The patch this nanobody covered on its target, a DUF1488 domain-containing protein from Nitrobacteraceae, was mostly hydrophobic: the end of a helix and the loop after it, with an acidic side chain on a neighbouring strand.

Target sequence: MALTDAGFTDYDIDRSVVLFTMMDDTTSVPCAISTDAMDQIEGVKRTSASQREQQFLRLRDKIGERASQKFIAVELEGKPPGIILRAIDFRG

Starting nanobody (VHH) sequence: QVQLQESGGGLVQSGGSLRLSCAASRNIISNLLVGWYRQAPGNQRELVASISPSGSTHYVDSVKGRFTISRDIAENTVYLQMNSLNPEDTAVYYCKGYDLFSEEGDSYWGKGTQVTVSS

This is the structural model for those sequences.
């Protein structure tokens, strides 16, 4: 896989995303995953704000694999360019 | 300001080969996620292949086994070796670099080089 070491950075409650980093060797790639995506993966309707870091850690392998797929497909967005994961990225 | 410049396009018969180059104006290739894209008339621009700052490569299914992306950091150049070309590969080919070390999200497009594959 092109990216490794999914590392939690912060929970941005105003944007409803968990921020994390992935590594391309020694280069950090900024990433985000929506809280809706994480809840969809776990099959739950809500998760408290205080649980978002632990939720990310439980899902870390699946999140990292999907982020790596988007990176190698050059599906980057944002400033700086990075990977944004949404519920649609985990359907089907 | 960084500029990318493609070269190596041209007219080639079906079954032939071409090597495209994407040269950077500064020593920056190792910072870039570089994608080669192509656009045929009337179509959307599509990714063909990519190479990451660590050297990891990816290819779309339609070119796997025929195209190889590579780079030479010392020459500040990314290459696309295109073998077994067919008329469906006819397009303008562009390189794009995303600077993963830039906080401002800098990216750079080349101006494109025409590849024409005749029957």
């Amino acid at each position: 896989m092109a990216l490794t070491d999914a590392g939690f950075t912060d929970y941005d409650i105003d944007r409803s995303v968990v921020l994390f980093t992935m590594m391309d060797d020694t280069t950090s790639v900024p990433c985000a995953i929506s809280t809706d995506a994480m809840d969809q993966i776990e099959g739950v309707k809500r998760t408290s704000a205080s649980q978002r870091e632990q939720q990310f850690l439980r899902l870390r392998d699946k999140i990292g694999e999907r982020a790596s797929q988007k990176f190698i497909a050059v599906e980057l967005e944002g400033k700086p360019p990075g990977i944004i994961l949404r519920a649609i990225d985990f359907r089907g | 300001q960084v500029q990318l410049q493609e070269s190596g396009g041209g007219l080639v018969q079906s079954g032939g080969s071409l090597r495209l180059s994407c040269a950077a104006s500064r020593n920056i290739i190792s910072n870039l996620l570089v994608g080669w894209y192509r656009q045929a008339p009337g179509n959307q621009r599509e990714l063909v292949a990519s190479i990451s700052p660590s050297g990891s490569t990816h290819y779309v299914d339609s070119v796997k086994g025929r195209f190889t992306i590579s780079r030479d950091i010392a020459e500040n150049t990314v290459y696309l070796q295109m073998n077994s070309l067919n008329p469906e590969d006819t397009a303008v080919y562009y390189c794009k670099g995303y600077d993963l070390f830039s906080e401002e999200g800098d990216s750079y497009w080349g101006k494109g080089t025409q590849v024409t594959v005749s029957s």

All structures and rankings here came from prediction of the complex and its interface, with nothing measured in the lab. Residues are numbered sequentially along each chain, not by an antibody scheme.

In the starting model, the binder's L33 (CDR1), L47 (framework), H58 (CDR2), Y98 and L100 (both CDR3) covered target F71, I72, A73, V74, L76 and P81. The binder's S50, S52 and S54 in CDR2 supplied hydrogen bonds to the target's I72 backbone and D24. Each candidate was built on the current lead, initially this design, and compared with it.

The first candidate, H58R+Y98M, ranked worse. The binder's H58 had rested on target I72, and its Y98 on target V74, L76 and P81. The mutant could not be placed reliably, so its contacts were unknown. Replacing rings with flexible chains, one of them charged, may have loosened the fit against these nonpolar residues.

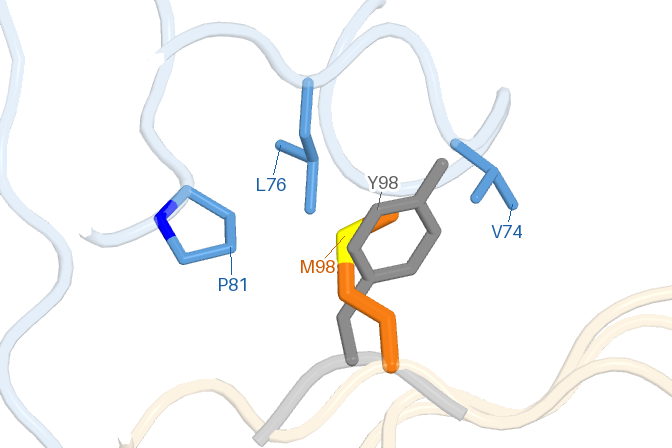
Y98M beside target V74, L76 and P81, with the old side chain in gray, the new one in orange and target residues in blue. Here and below, any dashes link polar atoms that lie close in one sampled model; the description keeps to bonds found in a majority of the models.

L33W+S56I ranked far worse. Binder L33 had nestled among target F71, V74 and L76, while binder S56 lay against target A2. No dependable binding mode emerged. Tryptophan may have been too large for the leucine's space, though the branched isoleucine could also have contributed.

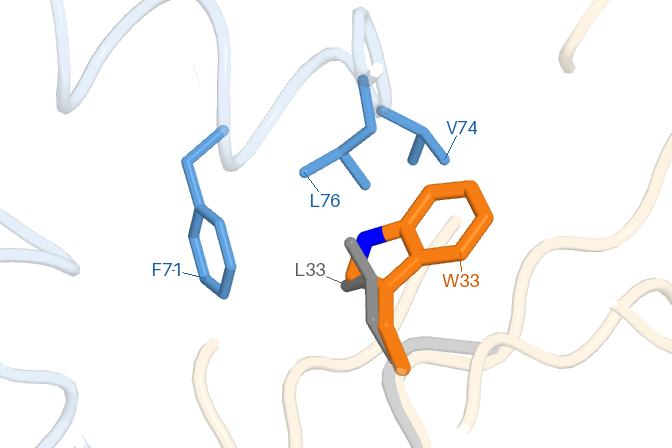
L33W laid onto the earlier design's pose, with target F71, V74 and L76.

Next came S56N+S102L, which ranked worse. These binder serines had modest roles, S56 touching target A2 and S102, in CDR3, only grazing target P80 and P81. Both grew larger and the predicted placement became uncertain, but the old contacts offered no clear explanation.

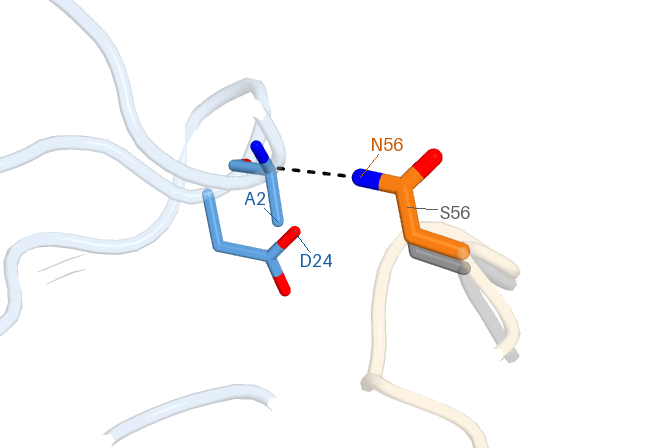
S56N with target A2 and D24.

With S50G+F101W, the ranking was far worse. Binder S50 had hydrogen-bonded to the backbone of target I72, and binder F101, in CDR3, had leaned on target T27. Glycine has no hydroxyl to offer that backbone, and tryptophan needs more room than phenylalanine. Either could explain why the model failed to settle on an arrangement.

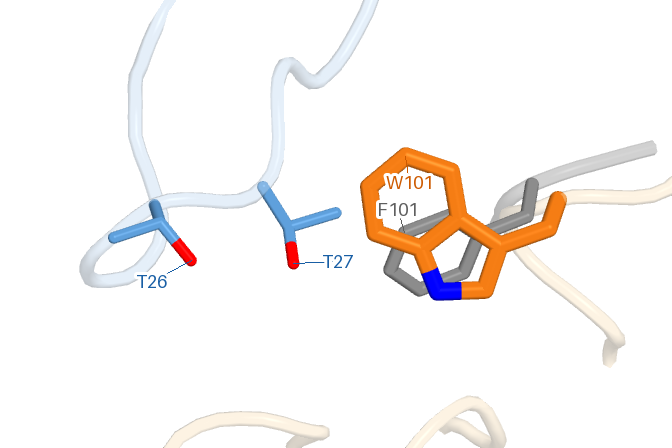
F101W superimposed on the earlier design's pose, near target T26 and T27.

L33H+E104D also ranked far worse, with no trustworthy complex to inspect. Binder E104, in CDR3, had only brushed target K79 and P80, so suspicion fell more on position 33. A polar imidazole is a plausible mismatch for the greasy surface of target F71, V74 and L76, although it was not tested alone.

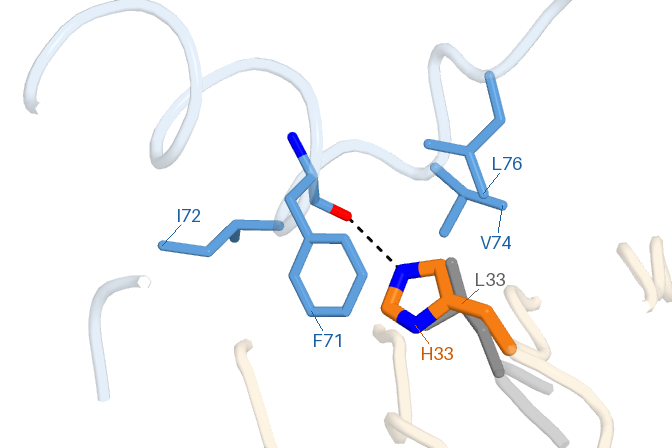
L33H with target F71, I72, V74 and L76.

F101L+E103P ranked better and became the current lead. The binder's L101 only skimmed target T27, where phenylalanine had made fuller contact, and its P103 stayed as marginal to target K79 and P80 as the glutamate had been. The contacts therefore did not explain the gain. Proline may have stiffened CDR3 in a useful shape, but the two mutations could not be separated.

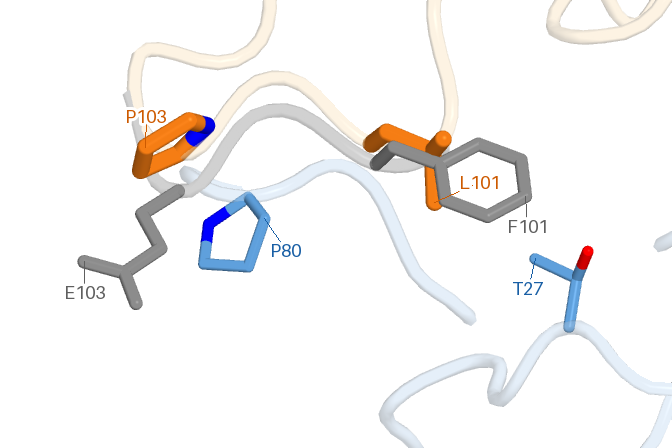
E103P and F101L with target T27 and P80.

On that background, P53R+S102Y+E104D ranked worse. In CDR2, binder P53 had scarcely reached target D24 and F71. The arginine lay against target D24 and T27 and hydrogen-bonded to T26 and T27, while its backbone bonded to D24. Binder Y102 and D104 stayed peripheral. Meanwhile, packing was lost between binder L33 and target L76, binder S52 and target F71, and binder S54 and target D24. The new contacts seem to have come at the expense of the existing fit.

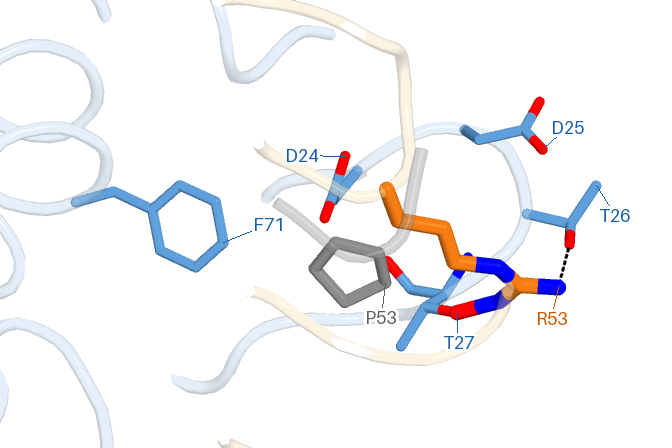
P53R with target D24, D25, T26, T27 and F71.

S50K+S52G ranked far worse. It removed the hydroxyl that linked binder S50 to the target's I72 backbone, along with the binder S52 side chain that bonded to target D24 and touched F71. The resulting complex was too uncertain to interpret. A long, charged lysine and a bare glycine probably could not reproduce those short-range interactions.

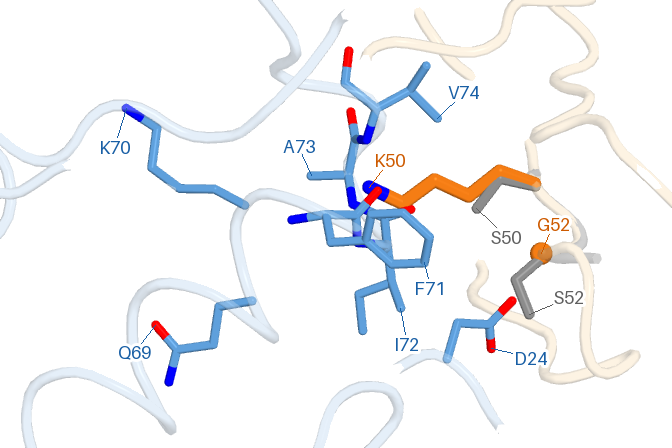
S50K and S52G laid onto the earlier design's pose, with target D24 and Q69 through V74.

At the same two positions, S50L+S52Y ranked far worse too, and gave no reliable placement. Leucine's side chain cannot hydrogen-bond to the target's I72 backbone, and tyrosine carries its hydroxyl much farther out than the serine that had reached target D24. Small size and a well-placed polar group may both have mattered here.

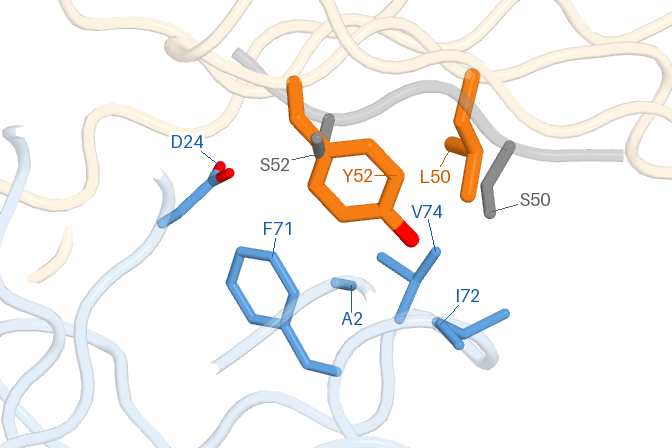
S52Y and S50L with target A2, D24, F71, I72 and V74.

The candidate carrying S54Y+G105T ranked far worse. Binder S54 had sat against target D24, hydrogen-bonding through both backbone and side chain, whereas binder G105, in CDR3, had only fleeting contact with target G78 through P81. The model left the docking unresolved. Disturbing the snug serine-aspartate pairing with a large ring seemed the likelier cause.

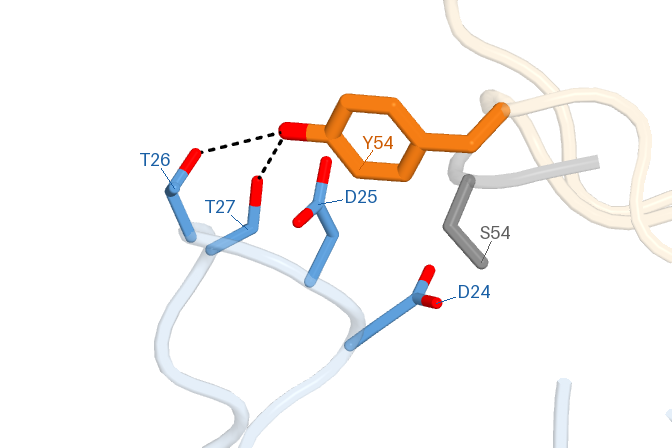
S54Y with target D24, D25, T26 and T27.

H58L+E104D+G105Y ranked better, and all three mutations passed into the current lead. Binder L58 kept the histidine's contact with target I72 and added A73, a sensible match of nonpolar groups. Where glycine had offered almost nothing, binder Y105 lay on target P30 and P81 and hydrogen-bonded to the backbone of S28. Binder D104 only grazed the target's P80 and P81.

Elsewhere, binder P53 and L101 settled against target D24 and T27 respectively, while binder L33 lost target L76. The wider coverage plausibly explained the gain, though no single mutation could take the credit.

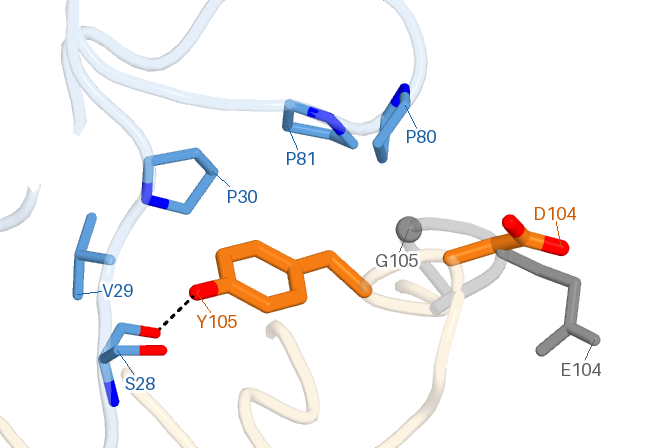
G105Y and E104D with target S28, V29, P30, P80 and P81, the old binder laid onto the new pose.

Built on this lead, L33V+P53K+L101S ranked far worse. Binder L33 had been touching target F71 and V74, binder P53 target D24, and binder L101 target T27. With no credible pose, the cause could only be inferred: valine and serine shortened the hydrophobic reach, while lysine removed proline's restraint on CDR2. A positive charge near target D24 did not rescue the combination.

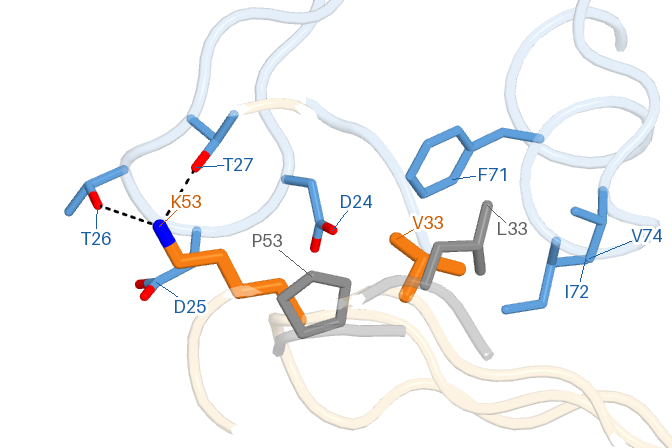
P53K and L33V with target D24 through T27, F71, I72 and V74.

S52G+S54K came out far worse in the ranking, and its position on the target was uncertain. In the current lead, binder S52 touched target F71 and binder S54 hydrogen-bonded to target D24. Lysine could in principle form a salt bridge with that aspartate, but its long chain may have overshot a site suited to serine, while glycine gave up the neighbouring packing.

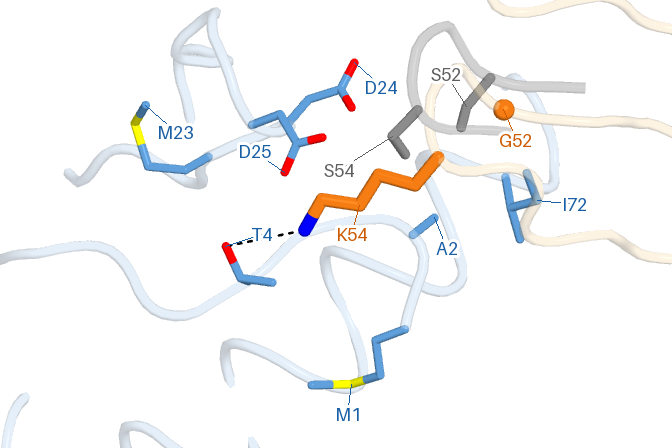
S54K and S52G with target M1, A2, T4, M23, D24, D25 and I72.

For S50L+P53L+L58T, the result was a far worse rank. The binder gave up the S50 hydroxyl that bonded to the target's I72 backbone, the P53 ring against target D24, and the L58 side chain across target I72 and A73. No convincing complex was predicted. Losing that hydrogen bond again may have been decisive, but a looser loop or threonine's shorter reach could also have hurt.

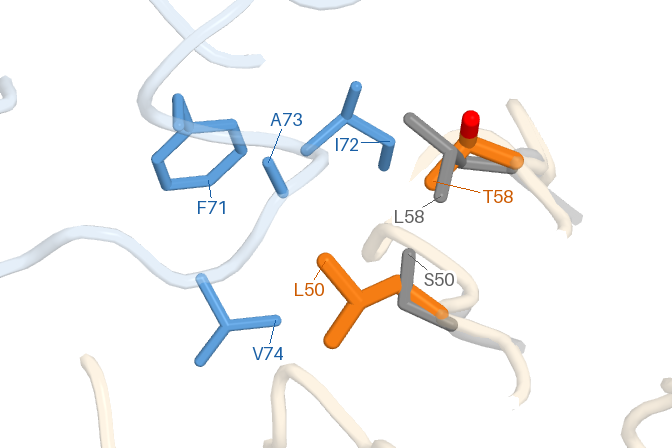
S50L and L58T overlaid on the earlier design's pose, with target F71, I72, A73 and V74.

S52R+Y98W ranked far worse. Binder S52 had fitted beside target F71, and binder Y98 had covered target V74 and L76. Both replacements were bulkier, so crowding was a reasonable guess, although the prediction was too uncertain to show what they touched.

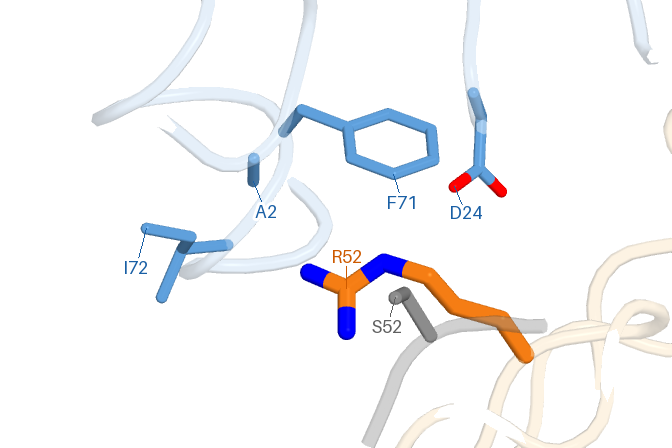
S52R with target A2, D24, F71 and I72.

L33K+Y98W+L100V likewise ranked far worse and lacked a dependable pose. All three binder positions had faced the hydrophobic patch: L33 on target F71 and V74, Y98 on V74 and L76, and L100 on F71. Adding a charge, enlarging a ring and shortening a leucine probably spoiled that fit, in unknown proportions.

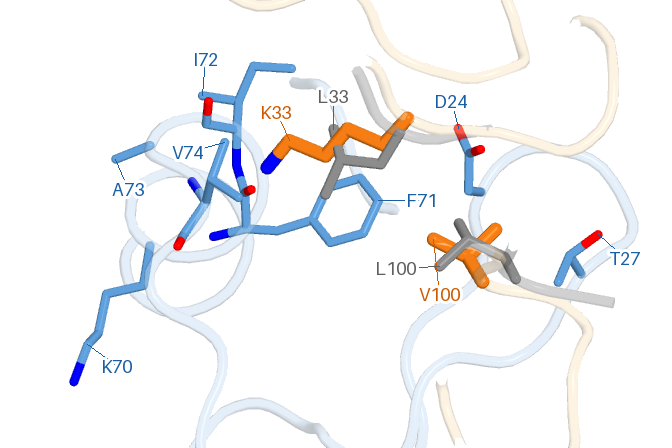
L33K and L100V laid onto the earlier design's pose, with target D24, T27 and K70 through V74.

Y105R+S107N ranked better and became the current lead. Binder R105 lost the tyrosine's hydrogen bond to the target's S28 backbone, but kept contact with target P30 and P81 and added P80. Binder L33 also regained target L76. Position 107, in the binder's CDR3, had no consistent target contact as either serine or asparagine. Arginine's long chain may have followed the prolines more closely, though an indirect effect of N107 could not be excluded.

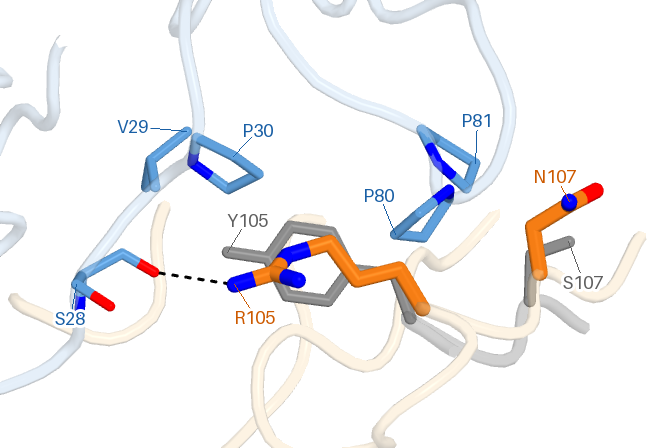
Y105R and S107N with target S28, V29, P30, P80 and P81.

That last lead was the best design overall. It carried H58L+F101L+E103P+E104D+G105R+S107N relative to the start, ranked far better than it, and had a confidently predicted interface.

Final sequence: QVQLQESGGGLVQSGGSLRLSCAASRNIISNLLVGWYRQAPGNQRELVASISPSGSTLYVDSVKGRFTISRDIAENTVYLQMNSLNPEDTAVYYCKGYDLLSPDRDNYWGKGTQVTVSS

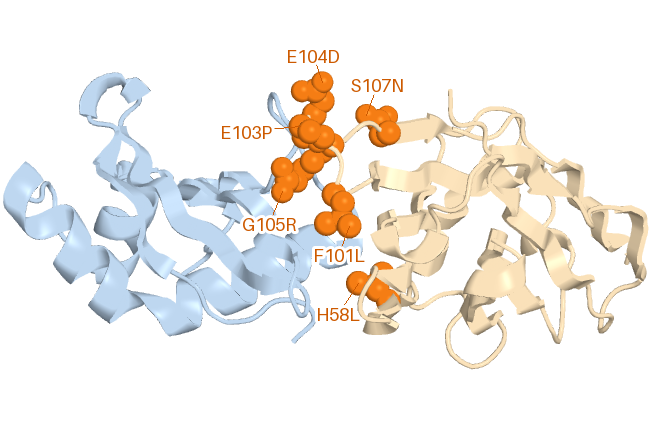
The whole final complex, with the target in pale blue, the binder in pale orange and side chains that differ from the start as orange spheres.

For this target, the predictions favored preserving a hydrophobic core, with binder L33, L47, Y98 and L100 covering target F71, A73, V74, L76 and P81. Beside it, they favored small hydroxyl side chains in CDR2: binder S50 for the target's I72 backbone, and binder S52 and S54 for target D24. The better-ranked designs also kept the binder's P53, and its S56 against target A2.

The room for improvement lay around the edges. The favored combination had leucine at binder 58 against target I72, leucine at binder 101 against target T27, and a large side chain at binder 105 across target P30 and P81, with arginine also reaching P80. Binder P103, D104 and N107 came along with the gains but had no clear interface role.

Since mutations always arrived in groups, the warnings are tentative for any single residue. The predictions argued against resizing the core side chains, making binder 33 polar or charged, and trading the serines at binder 50, 52 and 54 for glycine or bulky residues, even positively charged ones near target D24.